Designing a minibinder for a DUF6841 domain-containing protein

The surface that the binder covers has three parts: one face of a helix near the target's N-terminus, the strands beside it, and a loop leading out of one of those strands. The target is a DUF6841 domain-containing protein from Propionibacteriaceae, and the sequence used may be a single domain of it. The binder is a 63-residue minibinder that meets it with two helices.

Target sequence: MTFENAEIYGHLSTHAAALESFDAERATELYGIPATILTDESTSVAQTRDELVTLLARTFDKLQRLGLGSVGSELLEVSPLSERLARVRVRWIYHDKNGTVITAISYIYVVRRDDNGVLRAYVALPLEENDKLARSAKRRGISFAD

Starting binder sequence: GYDEERRRLYGVQLRASRRFLRAFLALMAAQRARTATEEARDEVDRLLRIYMRREHRYLRHVM

Modelled complex:
């Protein structure tokens, strides 16, 4: 099974559209369950889509407070690991409503194609996301603590 | 601070991205319905190449 760029970009663009509308439920479509999200600071496992909605909504809320207008993606790498598994590196580029870059955050995903041919991410590694969002908030004089 | 060229390049890449996404979603729906055609796949590939070119030009300007 091959991993074509158009398929990967299609899923990334679908996720970007969900984020642009702050629709965390739609955004879970990128992910398989259980979904694992790993950072230097934490490990999180969503055993259900409802749990995943909760995890994604936290980041979506921060981006909304930062004035997010649109989301770009740059596919940096697709590395097949096996017939059904690949590592995918993406740079998410967050723009405000004027088209000015708020920040850019790299993610590494481990994606899997299931028995039905559906491609989803079961592991996500948001690289430096908390730091970059915090620095962006500081530059804009806003606080995530409510 | 932003400039006119950045705004123009941003708008161009955004429109290309949205055209690609619409075509991709239509292809996915057609695949689920088992009505997908080679022409639909080719159109998605064509729109992706356009979107990538516009995005690259934009990113070179702002990054």
């Amino acid at each position: 099974m091959t991993f074509e760029n158009a398929e990967i970009y299609g899923h990334l663009s679908t996720h970007a559209a969900a984020l642009e509308s702050f629709d965390a439920e739609r955004a879970t479509e990128l992910y398989g369950i259980p979904a694992t999200i790993l950072t230097d600071e934490s490990t999180s496992v969503a055993q259900t889509r409802d749990e995943l909605v909760t995890l994604l909504a936290r980041t979506f809320d921060k981006l909304q407070r930062l004035g997010l207008g649109s989301v770009g993606s740059e596919l940096l790498e697709v590395s097949p690991l096996s017939e059904r598994l690949a590592r995918v590196r993406v740079r998410w580029i967050y723009h405000d409503k004027n088209g000015t870059v708020i920040t850019a955050i790299s993610y590494i995903y481990v994606v899997r194609r299931d028995d039905n041919g559906v491609l989803r991410a079961y592991v996500a590694l948001p690289l430096e996301e908390n730091d970059k969002l915090a620095r962006s908030a500081k530059r804009r004089g806003i606080s995530f603590a409510d | 601070g932003y400039d006119e060229e950045r705004r123009r390049l941003y708008g161009v890449q955004l429109r290309a991205s949205r055209r690609f996404l619409r075509a991709f979603l239509a292809l996915m729906a057609a695949q689920r319905a088992r009505t997908a055609t080679e022409e639909a796949r080719d159109e998605v590939d064509r729109l992706l190449r356009i979107y990538m070119r516009r995005e690259h030009r934009y990113l070179r300007h702002v990054m």

All structures and binding outcomes here are computed predictions, and none has been measured. Each round makes one replacement in the parent, meaning the best design so far, and compares the variant with it.

Round 1. F20A shortens a side chain on the binder's first helix, where the phenylalanine lies against Y9, G10 and S13 of the target helix. Predicted binding is far weaker, and the starting design remains the parent. The variant cannot be placed on the target with confidence, so its contacts are unknown. A glycine leaves room on a helix surface for a broad side chain to settle, and alanine is probably too small to fill the space over target G10.

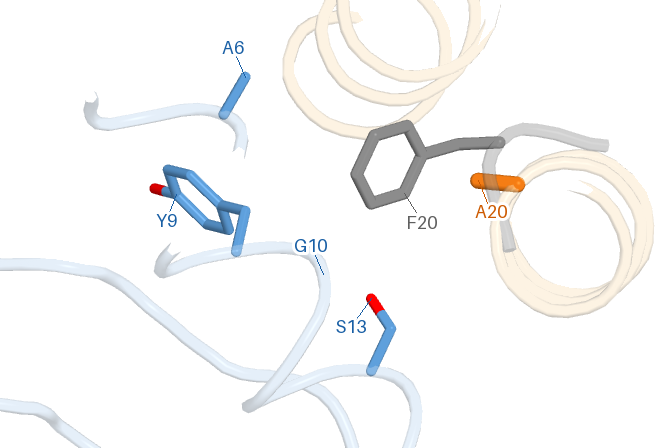
F20A beside target A6, Y9, G10 and S13, with the old side chain in gray, the new one in orange and the target's residues in blue. Dashes in these pictures mark polar contacts in a single prediction; only those that persist from model to model count as bonds in the text.

Round 2. D45F puts an aromatic ring on the binder's second helix, in place of an aspartate that only grazes target A6. The variant ranks much lower and is set aside. No reliable binding arrangement emerges, and so faint an original contact explains little. Possibly a rigid, nonpolar ring is a poor match for this edge of the site, near the acidic target E4.

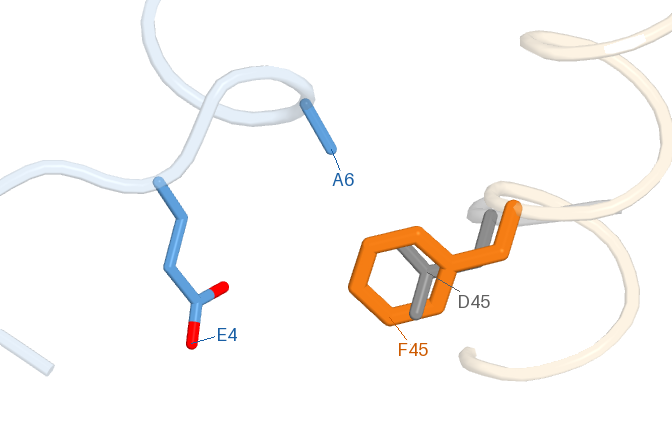
D45F with target E4 and A6.

Round 3. L59R introduces a charge near the end of the binder's second helix, where the leucine rests on I93 in a target strand. This replacement is predicted to be damaging, so the leucine stays. The position of the variant on the target is uncertain. Leucine against isoleucine is a typical hydrophobic pairing, and arginine may lose that fit while bringing in a group that is costly to shield from water.

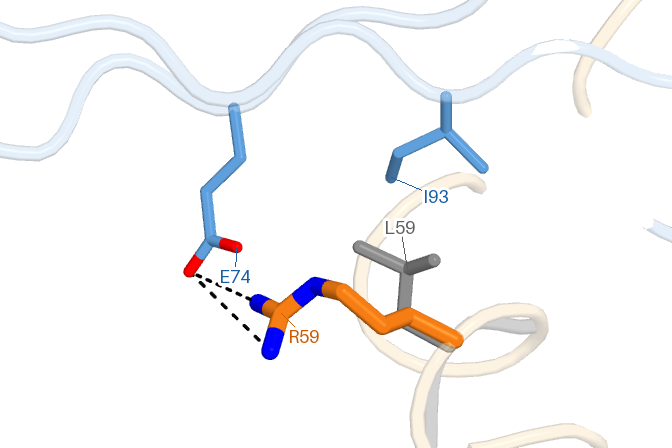
L59R with target E74 and I93.

Round 4. F20L offers an aliphatic side chain in place of the binder ring that covers target Y9, G10 and S13. The modelled interface deteriorates sharply, and the parent is unchanged. Again there is no dependable model of the complex. Taken with alanine, the result suggests that being nonpolar is not enough here, and that the size and flat face of the ring matter.

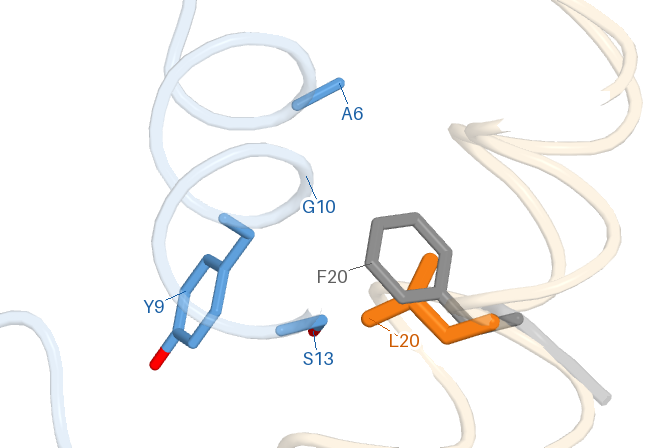
F20L with target A6, Y9, G10 and S13.

Round 5. Y10I replaces a tyrosine on the binder's first helix that hydrogen bonds to target S70 and leans on target H95 and G99. The variant ranks lower and is not carried forward. Its docking is too uncertain to show new contacts. Isoleucine has neither the hydroxyl nor the long aromatic reach of tyrosine, and either loss could loosen the hold where the target's strands meet its loop.

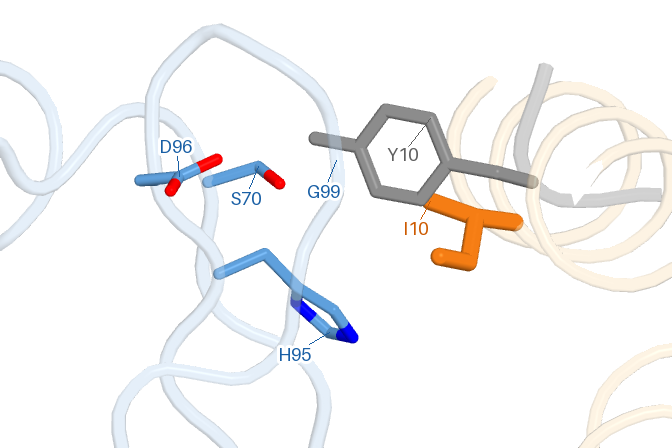
Y10I with target S70, H95, D96 and G99.

Round 6. M52R changes a methionine on the binder's second helix that sits against target Y9. Predicted binding is much stronger, and this variant becomes the parent. The arginine still lies along Y9, but now also hydrogen bonds to it and to the backbone of target S73. Its hydrocarbon stem seems to do the work of the methionine, while its polar tip ties the target's helix to the neighbouring strand.

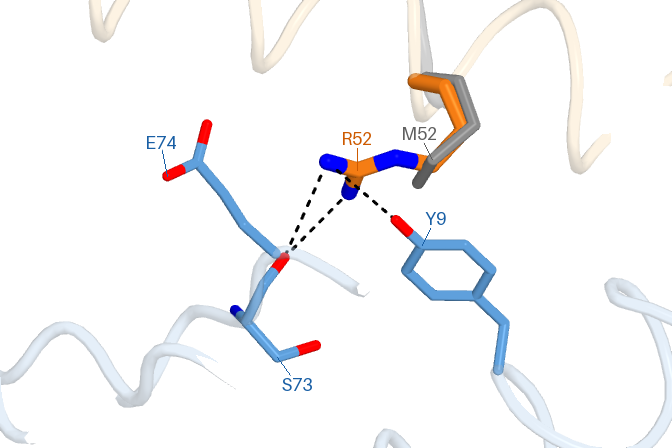
M52R with target Y9, S73 and E74.

Round 7. Y58K acts on a tyrosine of the binder's second helix that presses against target H95 and hydrogen bonds both to that residue and to the backbone of target G99. The replacement is predicted to be highly damaging, and the M52R design remains the parent. The prediction settles on no trustworthy complex. Lysine can donate hydrogen bonds, but a flexible chain is probably a poor substitute for a ring that provides a packing surface and holds its hydroxyl in a fixed place.

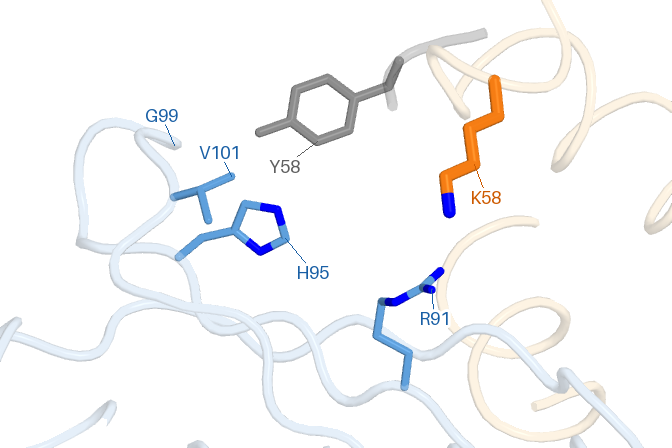
Y58K laid onto the parent's pose, with target R91, H95, G99 and V101.

Round 8. Y58R puts arginine in place of the same binder tyrosine, the partner of target H95 and G99. This variant ranks far lower than the parent and is dropped. It too lacks a well-defined position on the target. Even a flat guanidinium group does not stand in for the ring, which suggests that the site prefers a neutral aromatic residue. The positive charge common to both replacements may also be unwelcome.

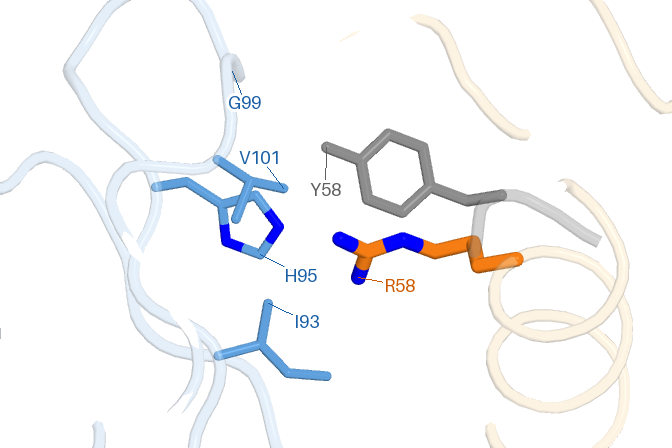
Y58R laid onto the parent's pose, with target I93, H95, G99 and V101.

Round 9. V44G removes the side chain of a valine on the binder's second helix that makes only glancing contact with target A6. The modelled interface deteriorates severely, so the valine is kept. No convincing complex is obtained, and the small contact lost does not account for so large an effect. The valine may instead help to support the binder's own helices.

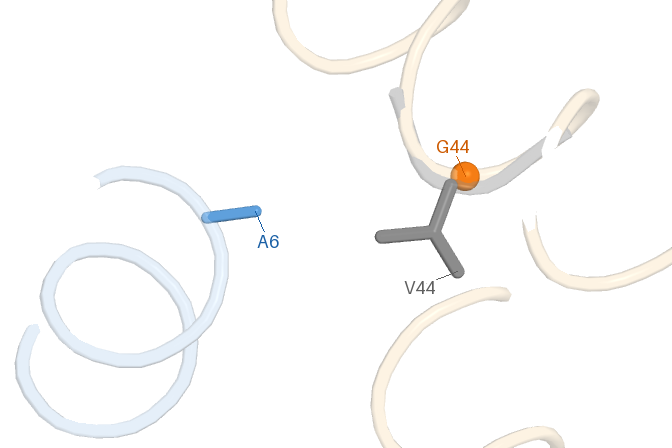
V44G with target A6.

Round 10. V44K places a long, charged side chain at that binder position, where the valine just brushes target A6. Predicted binding is much weaker, and the parent stands. Where this variant would sit is unresolved. Lysine forms helices readily, so the flexibility of glycine cannot explain both results. A need for a compact nonpolar side chain would fit the two.

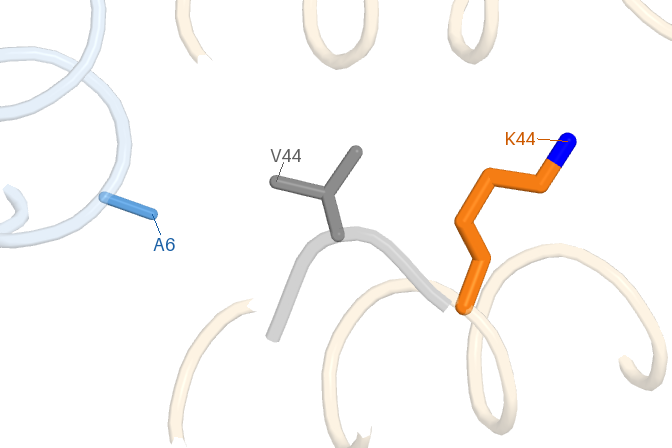
V44K laid onto the parent's pose, with target A6.

Round 11. L48I exchanges a leucine on the binder's second helix, which nestles against target A6 and Y9, for its isomer. The variant ranks far lower and is discarded. Isoleucine keeps the contact with Y9 but loses the one with A6. Because the two side chains are equal in size, shape is the likely cause: isoleucine branches right next to the backbone, which restricts how it can lie on a helix.

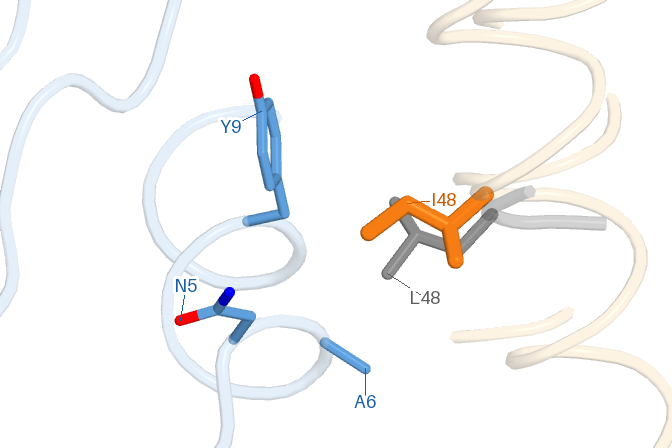
L48I with target N5, A6 and Y9.

Round 12. R6E reverses a charge near the start of the binder's first helix, where the arginine hydrogen bonds to the backbone of N98 and G99 in the target loop. The change is predicted to be very damaging and is not adopted. The variant has no secure placement. Arginine can donate hydrogen bonds to backbone carbonyls, whereas glutamate is shorter and normally only accepts them, so the grip on the loop is probably lost.

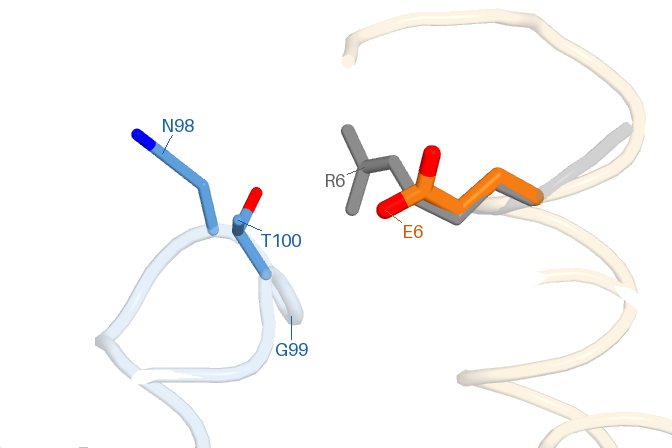
R6E with target N98, G99 and T100.

Round 13. E55Y replaces a glutamate on the binder's second helix that hydrogen bonds to the backbone of target S73. The modelled interface improves greatly, and the design carrying M52R and E55Y becomes the parent. The tyrosine gives up the S73 bond, spreads over target G72, I93 and H95, and hydrogen bonds to H95. Elsewhere, binder R6 now rests on target G99, while binder Y10 gains packing with target S70 and a hydrogen bond to the backbone of target D96. The ring appears to fill the room left by a strand glycine, and may thereby seat the first helix more closely against the loop.

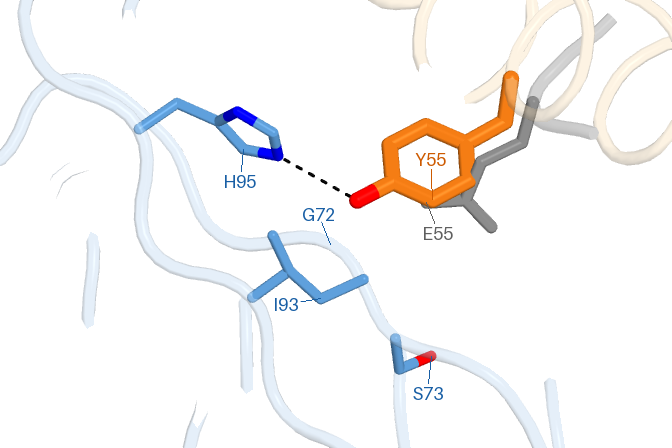
E55Y with target G72, S73, I93 and H95.

Round 14. L48N puts a polar amide in place of the binder leucine that contacts target A6 and Y9. It is predicted to be tolerated, ranking about level with the parent, which is retained. Asparagine touches both A6 and Y9, although binder R52 loses a salt bridge to target E74, binder H56 loses a hydrogen bond to that same glutamate, and binder R6 no longer rests on target G99. Like leucine, and unlike isoleucine, asparagine branches one carbon further from the backbone. Shape may therefore matter more here than hydrophobicity, though the two replacements are made in different parents.

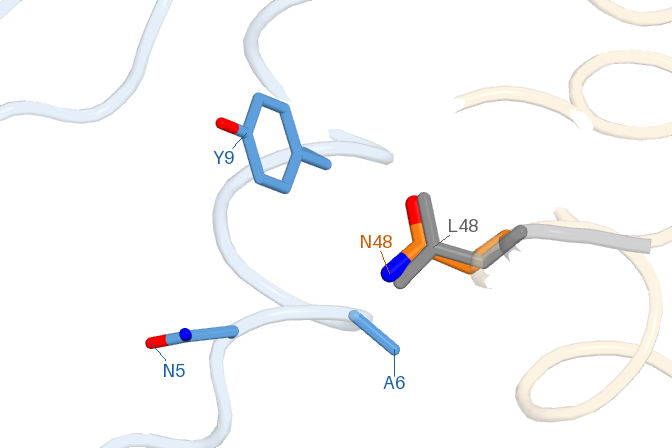
L48N with target N5, A6 and Y9.

Round 15. D45R swaps negative for positive at the binder aspartate that skims target A6. Predicted binding is essentially unchanged, and the parent keeps its place. The arginine reaches target E4, lying against it and forming a salt bridge, and binder R6 gains contact with target N98. Meanwhile binder Y10 loses its hydrogen bonds to target S70 and the D96 backbone, along with its packing on target G99. The gains and losses may cancel. This edge seems to accommodate charged side chains more readily than the phenylalanine tried in the starting design.

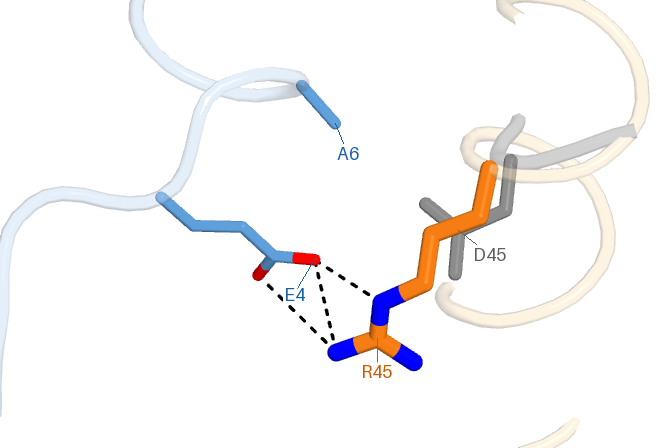
D45R with target E4 and A6.

Round 16. F20E brings a carboxylate to the binder position whose ring lies over target Y9, G10 and S13. The variant ranks much lower, and phenylalanine is retained. No credible bound arrangement is found. Like alanine and leucine, glutamate lacks the broad ring that this patch appears to need, and it would also set a charge against an uncharged surface.

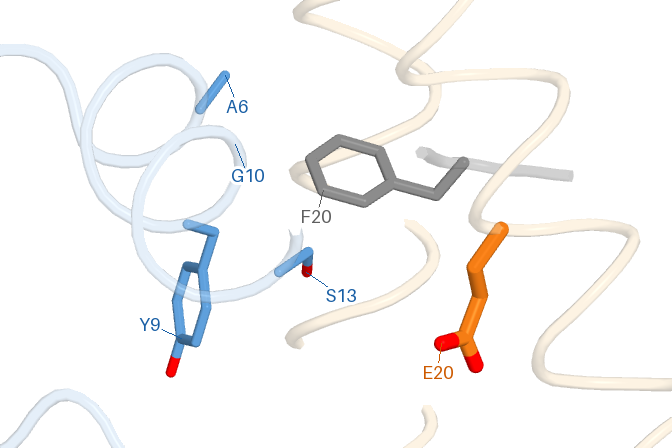
F20E laid onto the parent's pose, with target A6, Y9, G10 and S13.

Round 17. V44A trims the binder valine that lightly touches target A6 down to a methyl group. The replacement is predicted to be strongly damaging and is not kept. Alanine makes no consistent contact with the target. Far from it, binder R6 loses its packing on target G99, and binder Y10 its hydrogen bond to the target D96 backbone. The local contacts again fail to explain the size of the effect. Glycine, lysine and alanine together suggest that the valine's nonpolar bulk helps hold the binder in shape.

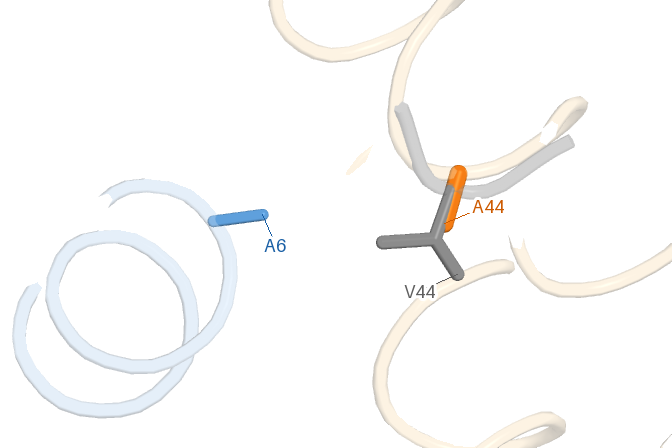
V44A with target A6.

Round 18. F24L changes a phenylalanine on the binder's first helix, one turn beyond F20, that lies on target G10. The modelled interface deteriorates markedly, leaving the parent as it is. Leucine still touches G10, but binder F20 loses contact with target S13, binder L21 with target T14, and binder Y10 with the target D96 backbone. The larger ring probably sets how the whole first helix rests on the target, so keeping the local contact is not sufficient.

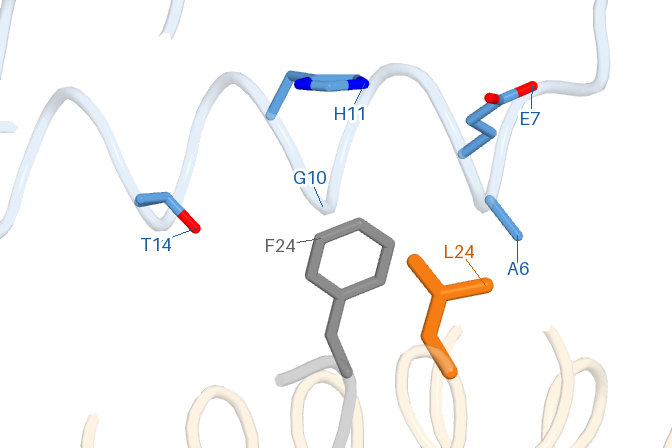
F24L with target A6, E7, G10, H11 and T14.

The best design overall is the one from round 13, carrying M52R and E55Y. It ranks far higher than the starting design, and its interface is predicted with confidence.

Final binder sequence: GYDEERRRLYGVQLRASRRFLRAFLALMAAQRARTATEEARDEVDRLLRIYRRRYHRYLRHVM

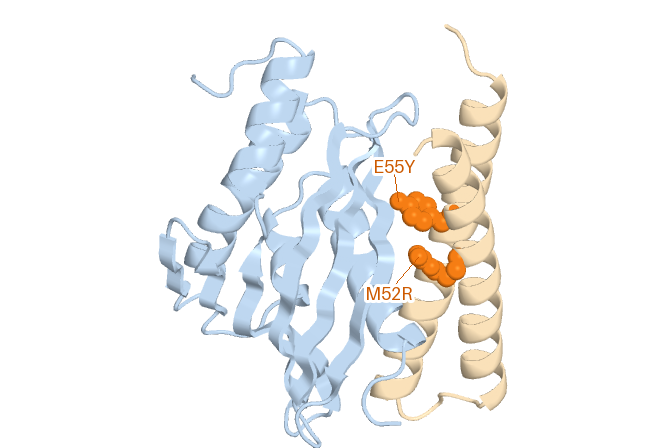
The whole final complex, with the target in pale blue, the binder in pale orange and the side chains that differ from the start as orange spheres.

On the target's helix, the predictions favor broad aromatic rings around G10, supplied by binder F20 and F24. Binder L21 adds contact with target S13 and T14, though it is never varied. Against target A6 and Y9, binder position 48 accepts leucine or asparagine, while position 52 does best with an arginine that joins target Y9 to S73 and E74.

On the strands and loop, the predictions favor side chains that both pack and hydrogen bond. Binder Y55 covers target G72, I93 and H95, binder Y58 engages target H95 and G99, and binder Y10 links target S70 with the loop. Binder R6 suits the loop backbone, and binder L59 gives target I93 a nonpolar partner.

The predictions argue against smaller or charged substitutes for the aromatic residues, and, within the binder, against glutamate at position 6, phenylalanine at 45, isoleucine at 48 and arginine at 59. They also favor keeping binder V44, although it hardly meets the target, and they show no net gain from the salt bridge to target E4.